# Mutating a minibinder against a CdiI immunity protein domain

The target was a CdiI immunity protein domain-containing protein from Pseudomonadota. Its binding site combined helices and loops: a stretch from Leu13 to Tyr23, a largely polar and acidic patch from Glu57 to Glu62, and an edge around His97.

Target sequence: MFFDEFDAFLDDLNNNPVTDEWYMSNFVDEHIKVLESYEAFNILKQFITYMIEKYDENSEYEIVEALRYLKLQSNTSEQFYSDEQKGKILELYQQEHSKMSLPEIL

Starting binder sequence: PEELRREIRETIEEKIEEVGLSEELKEEGRELGEKILEVLIQAAERGTLTEEWMFAKLKRFGAALKKIKEENQ

Backbone model:
């Protein structure tokens, strides 16, 4: 359910790039902040795999922001990825926003 | 604001030229580019624009131009 909505969200952005500045916060409010913390944590673990398997350089900003807010919503100090997964993510996500954000998130 | 608008327009034109749109399709590309420009300028005026978000938006604009080219060739 979450991943279907996120895929549709990214697909819409790739087809209709003209949005206001609130598009990402609207998605976060509607689909992430409504989650219970345990639901967010379960999705967060799956999202790590998604980030690696579904990499799209045109959506890198939104993918990293979704990761940030899923982690925040999970309210966890528990590690949610393996060392191998972390390495793959850092190798793929090298845009400036990713480099600034991922050390804070991961 | 006039300097930022000029810089963004230059980037938009650069992306249009880089994609290699036909002269017929450049009008469509510029129309899309003006919509993107206005969104970015309004965000700057509201104090919500970040450099990283602007980069992401312009990258998607470039991808949209490639799609216009592919769908019309």
């Amino acid at each position: 359910m979450f991943f279907d909505e996120f895929d549709a969200f990214l697909d819409d952005l790739n087809n209709n790039p003209v949005t206001d500045e609130w598009y990402m916060s609207n998605f976060v409010d509607e689909h992430i902040k409504v989650l219970e913390s345990y639901e967010a944590f379960n999705i967060l673990k799956q999202f790590i795999t998604y980030m690696i398997e579904k990499y799209d350089e045109n959506s890198e900003y939104e993918i990293v922001e979704a990761l940030r807010y899923l982690k925040l919503q999970s309210n966890t100090s528990e590690q949610f990825y393996s060392d191998e997964q972390k390495g793959k993510i850092l190798e793929l996500y090298q845009q400036e926003h990713s480099k600034m954000s991922l050390p804070e998130i991961l | 604001p006039e300097e930022l608008r000029r810089e963004i327009r230059e980037t938009i034109e650069e992306k249009i030229e880089e994609v290699g749109l036909s002269e017929e399709l450049k009008e469509e590309g510029r129309e899309l580019g003006e919509k993107i420009l206005e969104v970015l300028i309004q965000a700057a005026e509201r104090g919500t624009l970040t450099e990283e978000w602007m980069f992401a938006k312009l990258k998607r604009f470039g991808a949209a131009l490639k799609k216009i080219k592919e769908e019309n060739q």

The 73-residue minibinder met this surface with its second and third helices and the loop between them. A script chose the mutations, and each mutant was compared with the parent sequence, meaning the best design up to that point. All structures and changes in binding were computed, and none was checked by experiment.

## The third helix and its neighbours

A63L/A64I was predicted to bind far worse. In the parent's third helix, Ala63 only grazed target Asn58, while Ala64 rested against target Pro17. The mutant could not be placed reliably on the target, so no new contacts were available to show which larger side chain was responsible.

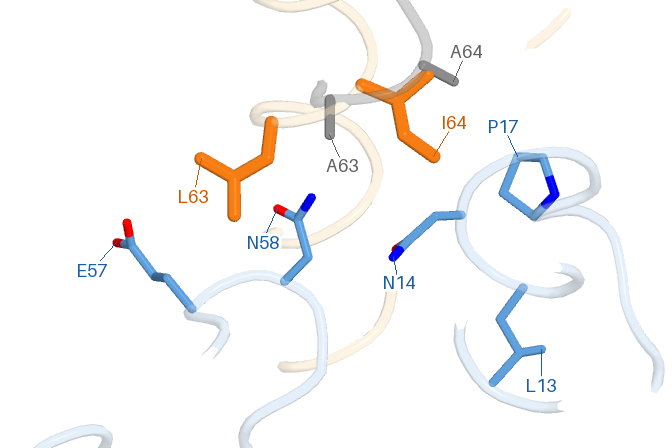
A63L/A64I near target Asn14, Pro17 and Asn58, with old side chains in gray, new ones in orange and target residues in blue. In every panel, a dashed line is a polar contact in that particular model; some don't hold up in repeat predictions, and the text doesn't count them.

With K35R/W53F/A63R, predicted affinity fell. Binder Arg35 kept the contact with target Val18, and binder Arg63 reached target Asn14 and Asn58. Binder Phe53 still lay against target Asp20, Glu21 and Tyr23, but lost tryptophan's hydrogen bond to Tyr23 and its contact with Tyr61. The smaller ring, which has no NH donor, was a plausible cause, though it was not tested alone.

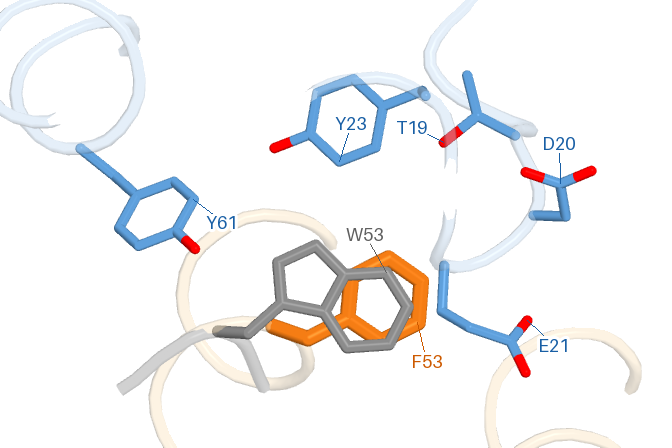
W53F among target Asp20, Glu21, Tyr23 and Tyr61.

R60K left predicted affinity essentially unchanged. Like arginine, the lysine formed a salt bridge with target Glu62 and hydrogen bonds to target Asn14 and the Asn58 backbone, although it gave up target Ser59. Either long, positive side chain appeared to suit this spot. The starting design remained the parent sequence.

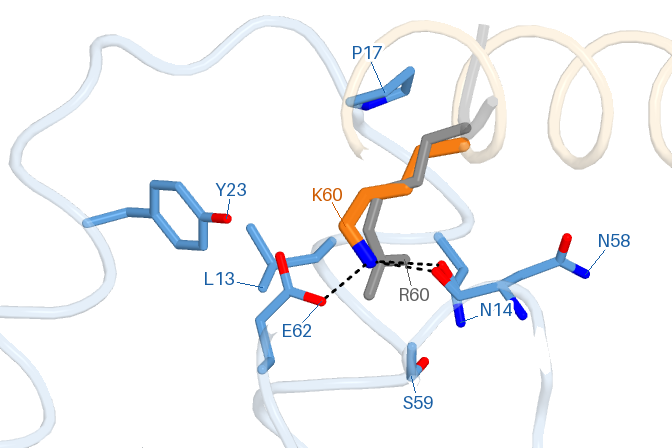
R60K beside target Asn14, Asn58, Ser59 and Glu62.

The predicted effect of I36V/R46K was strongly negative. In the binder's second helix, Ile36 had covered target Pro17 and Val18, and Arg46 had paired with target Glu21. Both mutations preserved the general chemistry while shortening the side chain, yet no dependable model of the complex emerged to explain the loss.

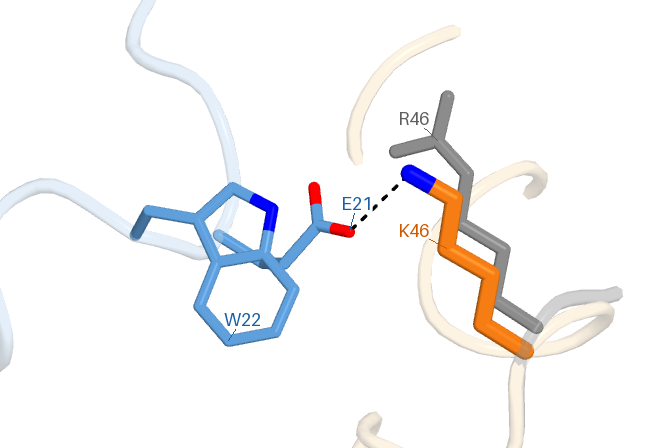
R46K next to target Glu21 and Trp22.

## The His97 edge

Q42N/E52D/R60K was predicted to bind better and became the parent sequence. Binder position 42 had no lasting target contact before or after, and binder Lys60 retained the salt bridge to target Glu62. Binder Asp52 stayed against target His97 and added a hydrogen bond to it. Since R60K alone had been neutral, the shorter acid at 52 was a reasonable explanation, but its contribution was not isolated.

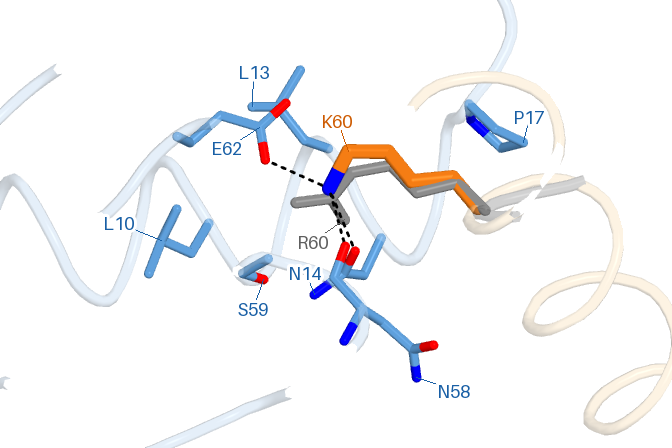
R60K with target Leu13, Asn14, Asn58 and Glu62 around it.

Predicted affinity fell steeply for V39T/A43R/D52Y. In the parent, binder Val39 touched target Thr19, binder Ala43 sat at the fringe of target Glu21, and binder Asp52 bonded to target His97. The mutant had no trustworthy bound arrangement. Crowding by arginine or tyrosine was possible, as was loss of the histidine bond.

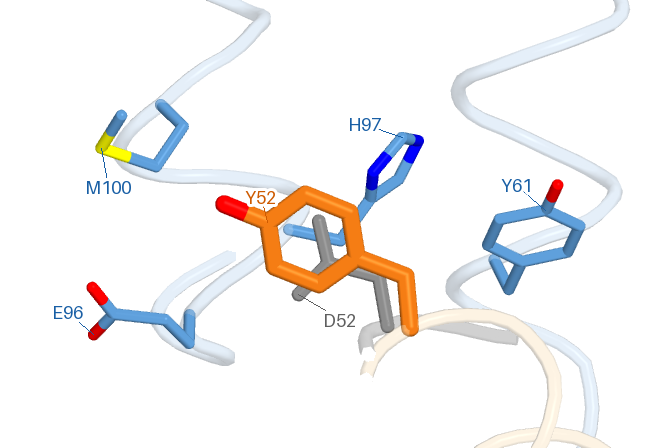
D52Y near target Tyr61, Glu96, His97 and Met100.

## The loop from Asn16 to Glu21

K35Q/A64L raised predicted affinity, and both mutations were carried forward. Binder Gln35 touched target Val18 just as lysine had. Binder Leu64 kept alanine's contact with target Pro17 and extended to Asn15. Burying more surface beside the proline ring may have helped, though the two mutations were not separated. Size alone at position 64 therefore seemed an unlikely explanation for the earlier A63L/A64I result.

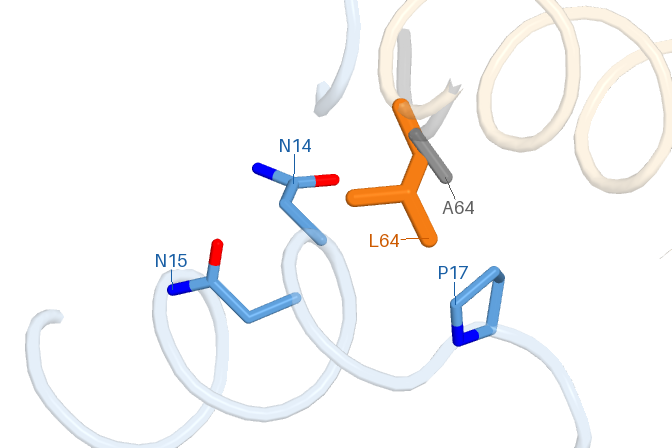
A64L alongside target Asn14, Asn15 and Pro17.

I36N/K57R/K59Q had a large negative predicted effect. Binder Asn36 traded isoleucine's nonpolar contacts with target Pro17 and Val18 for a hydrogen bond to the Pro17 backbone. Binder Arg57 still bonded to that backbone but lost lysine's bonds to target Thr19, and binder Gln59 left target Glu57 to bond with Gln95. Poorer cover of the loop's hydrophobic residues was one possible cause, and the new hydrogen bonds evidently did not compensate.

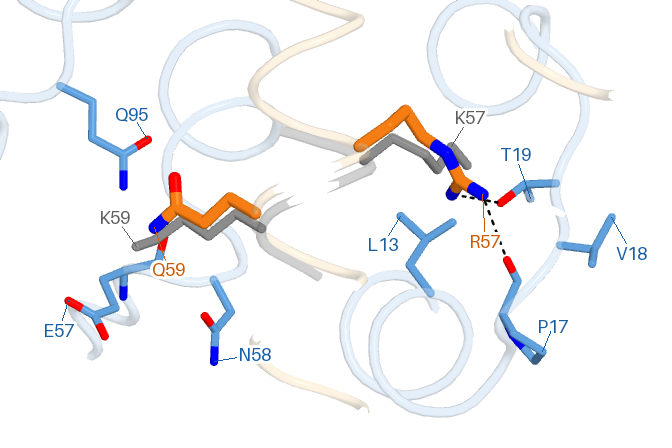
K57R and K59Q with target Pro17, Thr19, Glu57 and Gln95.

R46K on its own was predicted to bind far worse. Lysine preserved the salt bridge with target Glu21 but lost arginine's contact with target Trp22. Positive charge was apparently not enough here: arginine's broad, flat guanidinium group can lie against an aromatic ring while also engaging an acid. This mutation may also have contributed to the drop seen with I36V/R46K.

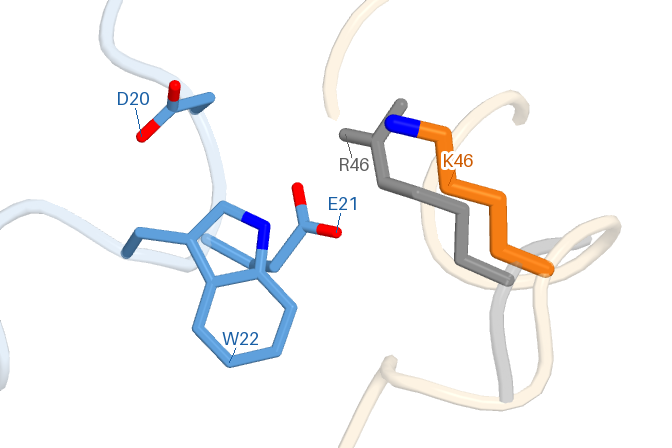
R46K beside target Asp20, Glu21 and Trp22.

For A43N/D52L/L64Y, predicted affinity fell sharply. Binder Ala43 had only brushed target Glu21, binder Asp52 had met target Tyr61 and His97, and binder Leu64 had covered target Asn15 and Pro17. Leucine could not reproduce aspartate's hydrogen bond to the histidine, but without a credible model of the mutant complex, the loss could not be assigned to any one mutation.

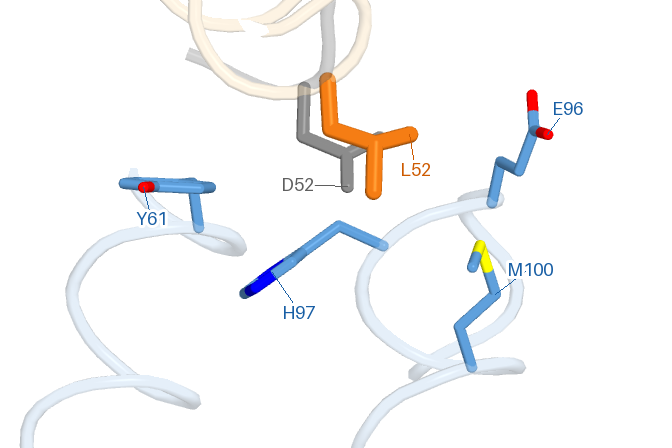
D52L facing target Tyr61, Glu96, His97 and Met100.

## The Glu62 patch

A43S/T48R/K60N was predicted to bind much worse, and its position on the target was unresolved. Binder Ala43 had made little contact, but Thr48 in the binder's loop had hydrogen-bonded to target Glu21. Binder Lys60 had reached target Asn14, Asn58 and Glu62. A short, neutral asparagine could not maintain the salt bridge to that last residue, so the mutant may have disturbed both acidic anchor points at once.

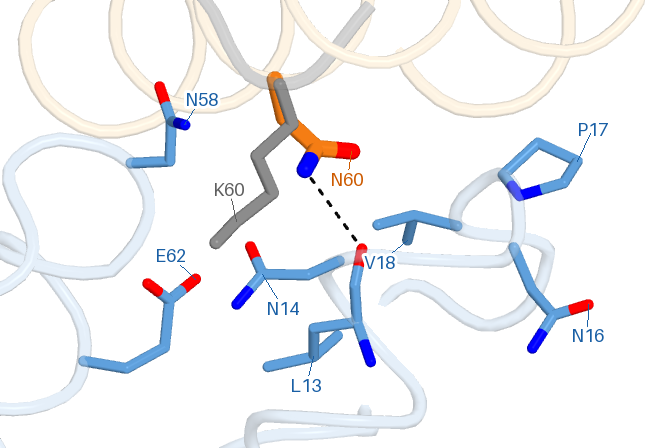
K60N among target Leu13, Asn14, Asn58 and Glu62.

The single mutation K60E caused a large fall in predicted affinity. It put a negative charge where the binder's lysine had paired with target Glu62 and donated a hydrogen bond to the target's Asn58 backbone. No reliable complex was obtained, but lost pairing and charge repulsion were likely reasons, consistent with arginine and lysine having performed alike here.

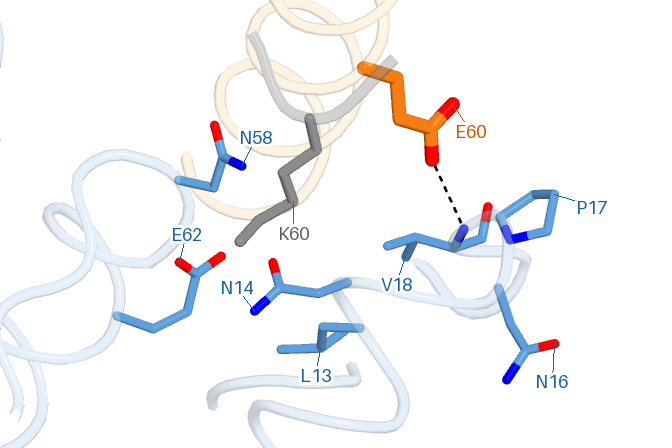
K60E near target Asn14, Pro17, Asn58 and Glu62.

## Along the face of the third helix

With K57V, predicted affinity rose, and this mutant became the parent sequence. The binder's lysine had touched target Pro17 and hydrogen-bonded to its backbone and to target Thr19. Valine gave up those interactions and settled against target Val18. Nearby, binder Leu32 gained contact with target Pro17, and binder Val39 with target Thr19 and Asp20. A compact hydrophobic residue may have fitted the loop better while avoiding the cost of stripping water from a charged amine.

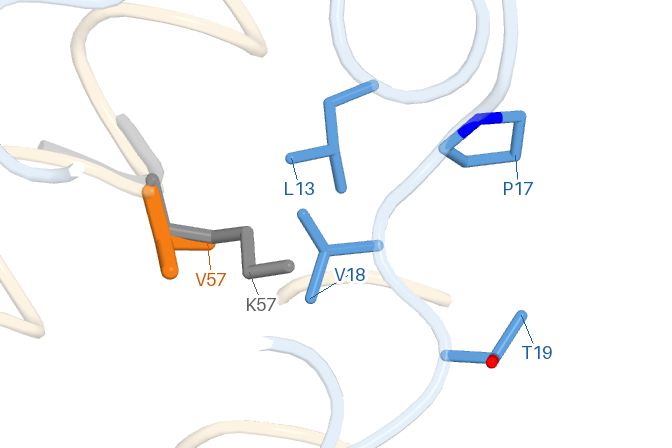
K57V beside target Leu13, Pro17, Val18 and Thr19.

The predicted effect of F55S was negative. Binder Phe55 had only skimmed target Gln95, and serine made no consistent contact, so the direct interactions explained little. The phenylalanine may have supported the binder's own fold, and serine is also less favorable in a helix.

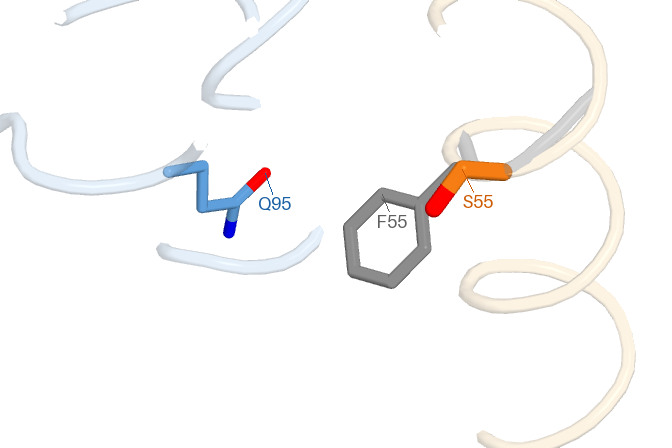
F55S near target Gln95.

A63R made no appreciable difference to predicted affinity and was not kept. Arginine leaned on target Asn58, which alanine had scarcely reached, while contacts elsewhere slipped, including that between binder Trp53 and target Asp20. The position seemed to have room for a long side chain without profiting from it.

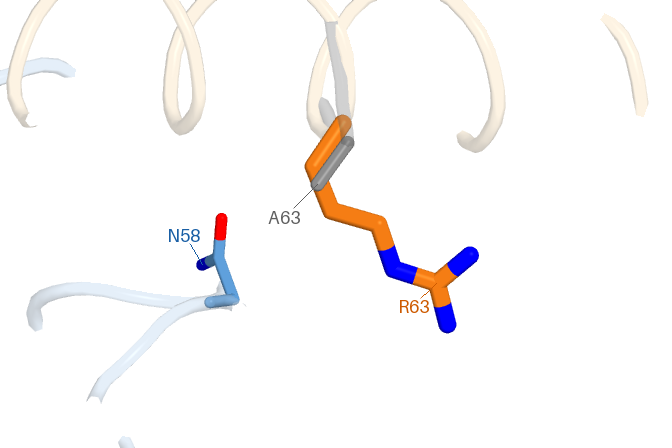
A63R next to target Asn58.

R46H/D52L/W53E was predicted to bind far worse. Binder His46 stayed against target Trp22 but replaced the Glu21 salt bridge with a hydrogen bond. Binder Leu52 spread over target Glu96, His97 and Met100 while losing the bond to His97. Binder Glu53 retained only target Tyr61 from tryptophan's broad footprint. Replacing that ring with an acid near target Asp20 and Glu21 was probably costly, although all three mutations could have contributed.

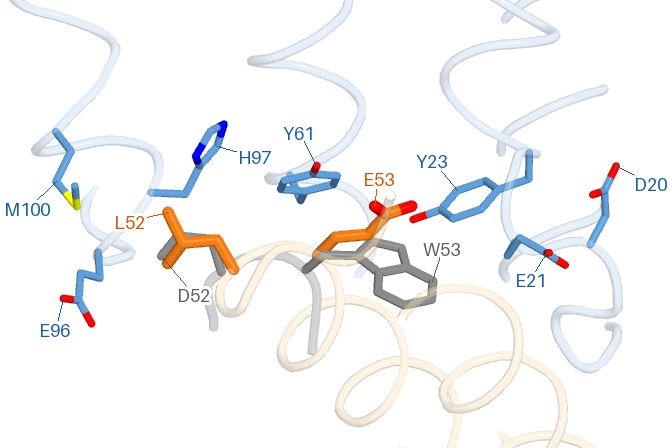
D52L and W53E with target Asp20, Glu21, Tyr23, Tyr61 and His97.

## The whole interface

The best design overall was the K57V mutant, which carried K35Q/Q42N/E52D/K57V/R60K/A64L relative to the start. It was predicted to bind far better than the starting design, and its interface was modelled with confidence.

Final binder sequence: PEELRREIRETIEEKIEEVGLSEELKEEGRELGEQILEVLINAAERGTLTEDWMFAVLKKFGALLKKIKEENQ

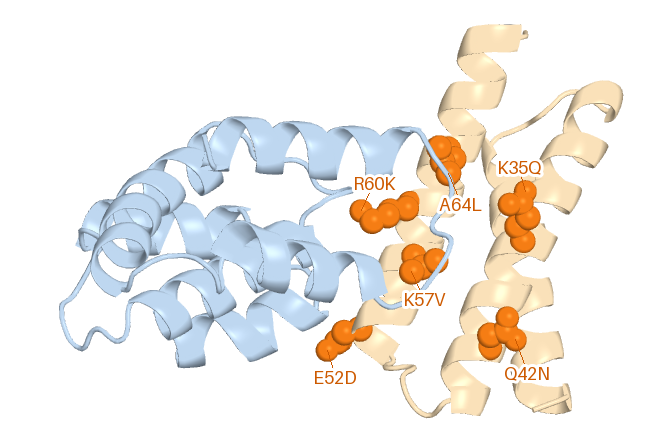
The final complex, with the target in pale blue, the binder in pale orange and side chains that differ from the start as orange spheres.

The predictions favored positive side chains opposite the target's Glu21 and Glu62. Single mutations gave the clearest evidence: binder position 46 preferred arginine, which reached both target Glu21 and Trp22, whereas position 60 accepted lysine or arginine against target Glu62. Combined mutations gave less direct support for binder Trp53 spanning target Asp20, Glu21, Tyr23 and Tyr61, and for short hydrogen-bonding residues at binder positions 48 and 52, with threonine meeting target Glu21 and aspartate meeting target His97.

Around target Pro17 and Val18, the predictions favored aliphatic side chains. The case was clearest for binder Val57, which was joined in the final model by binder Leu32, Val39 and Leu64. Mutations to avoid were an acid at binder position 60, lysine at 46 and serine at 55. With less certainty, the predictions also argued against replacing binder Trp53 or Ile36, or putting a large hydrophobic residue at 52.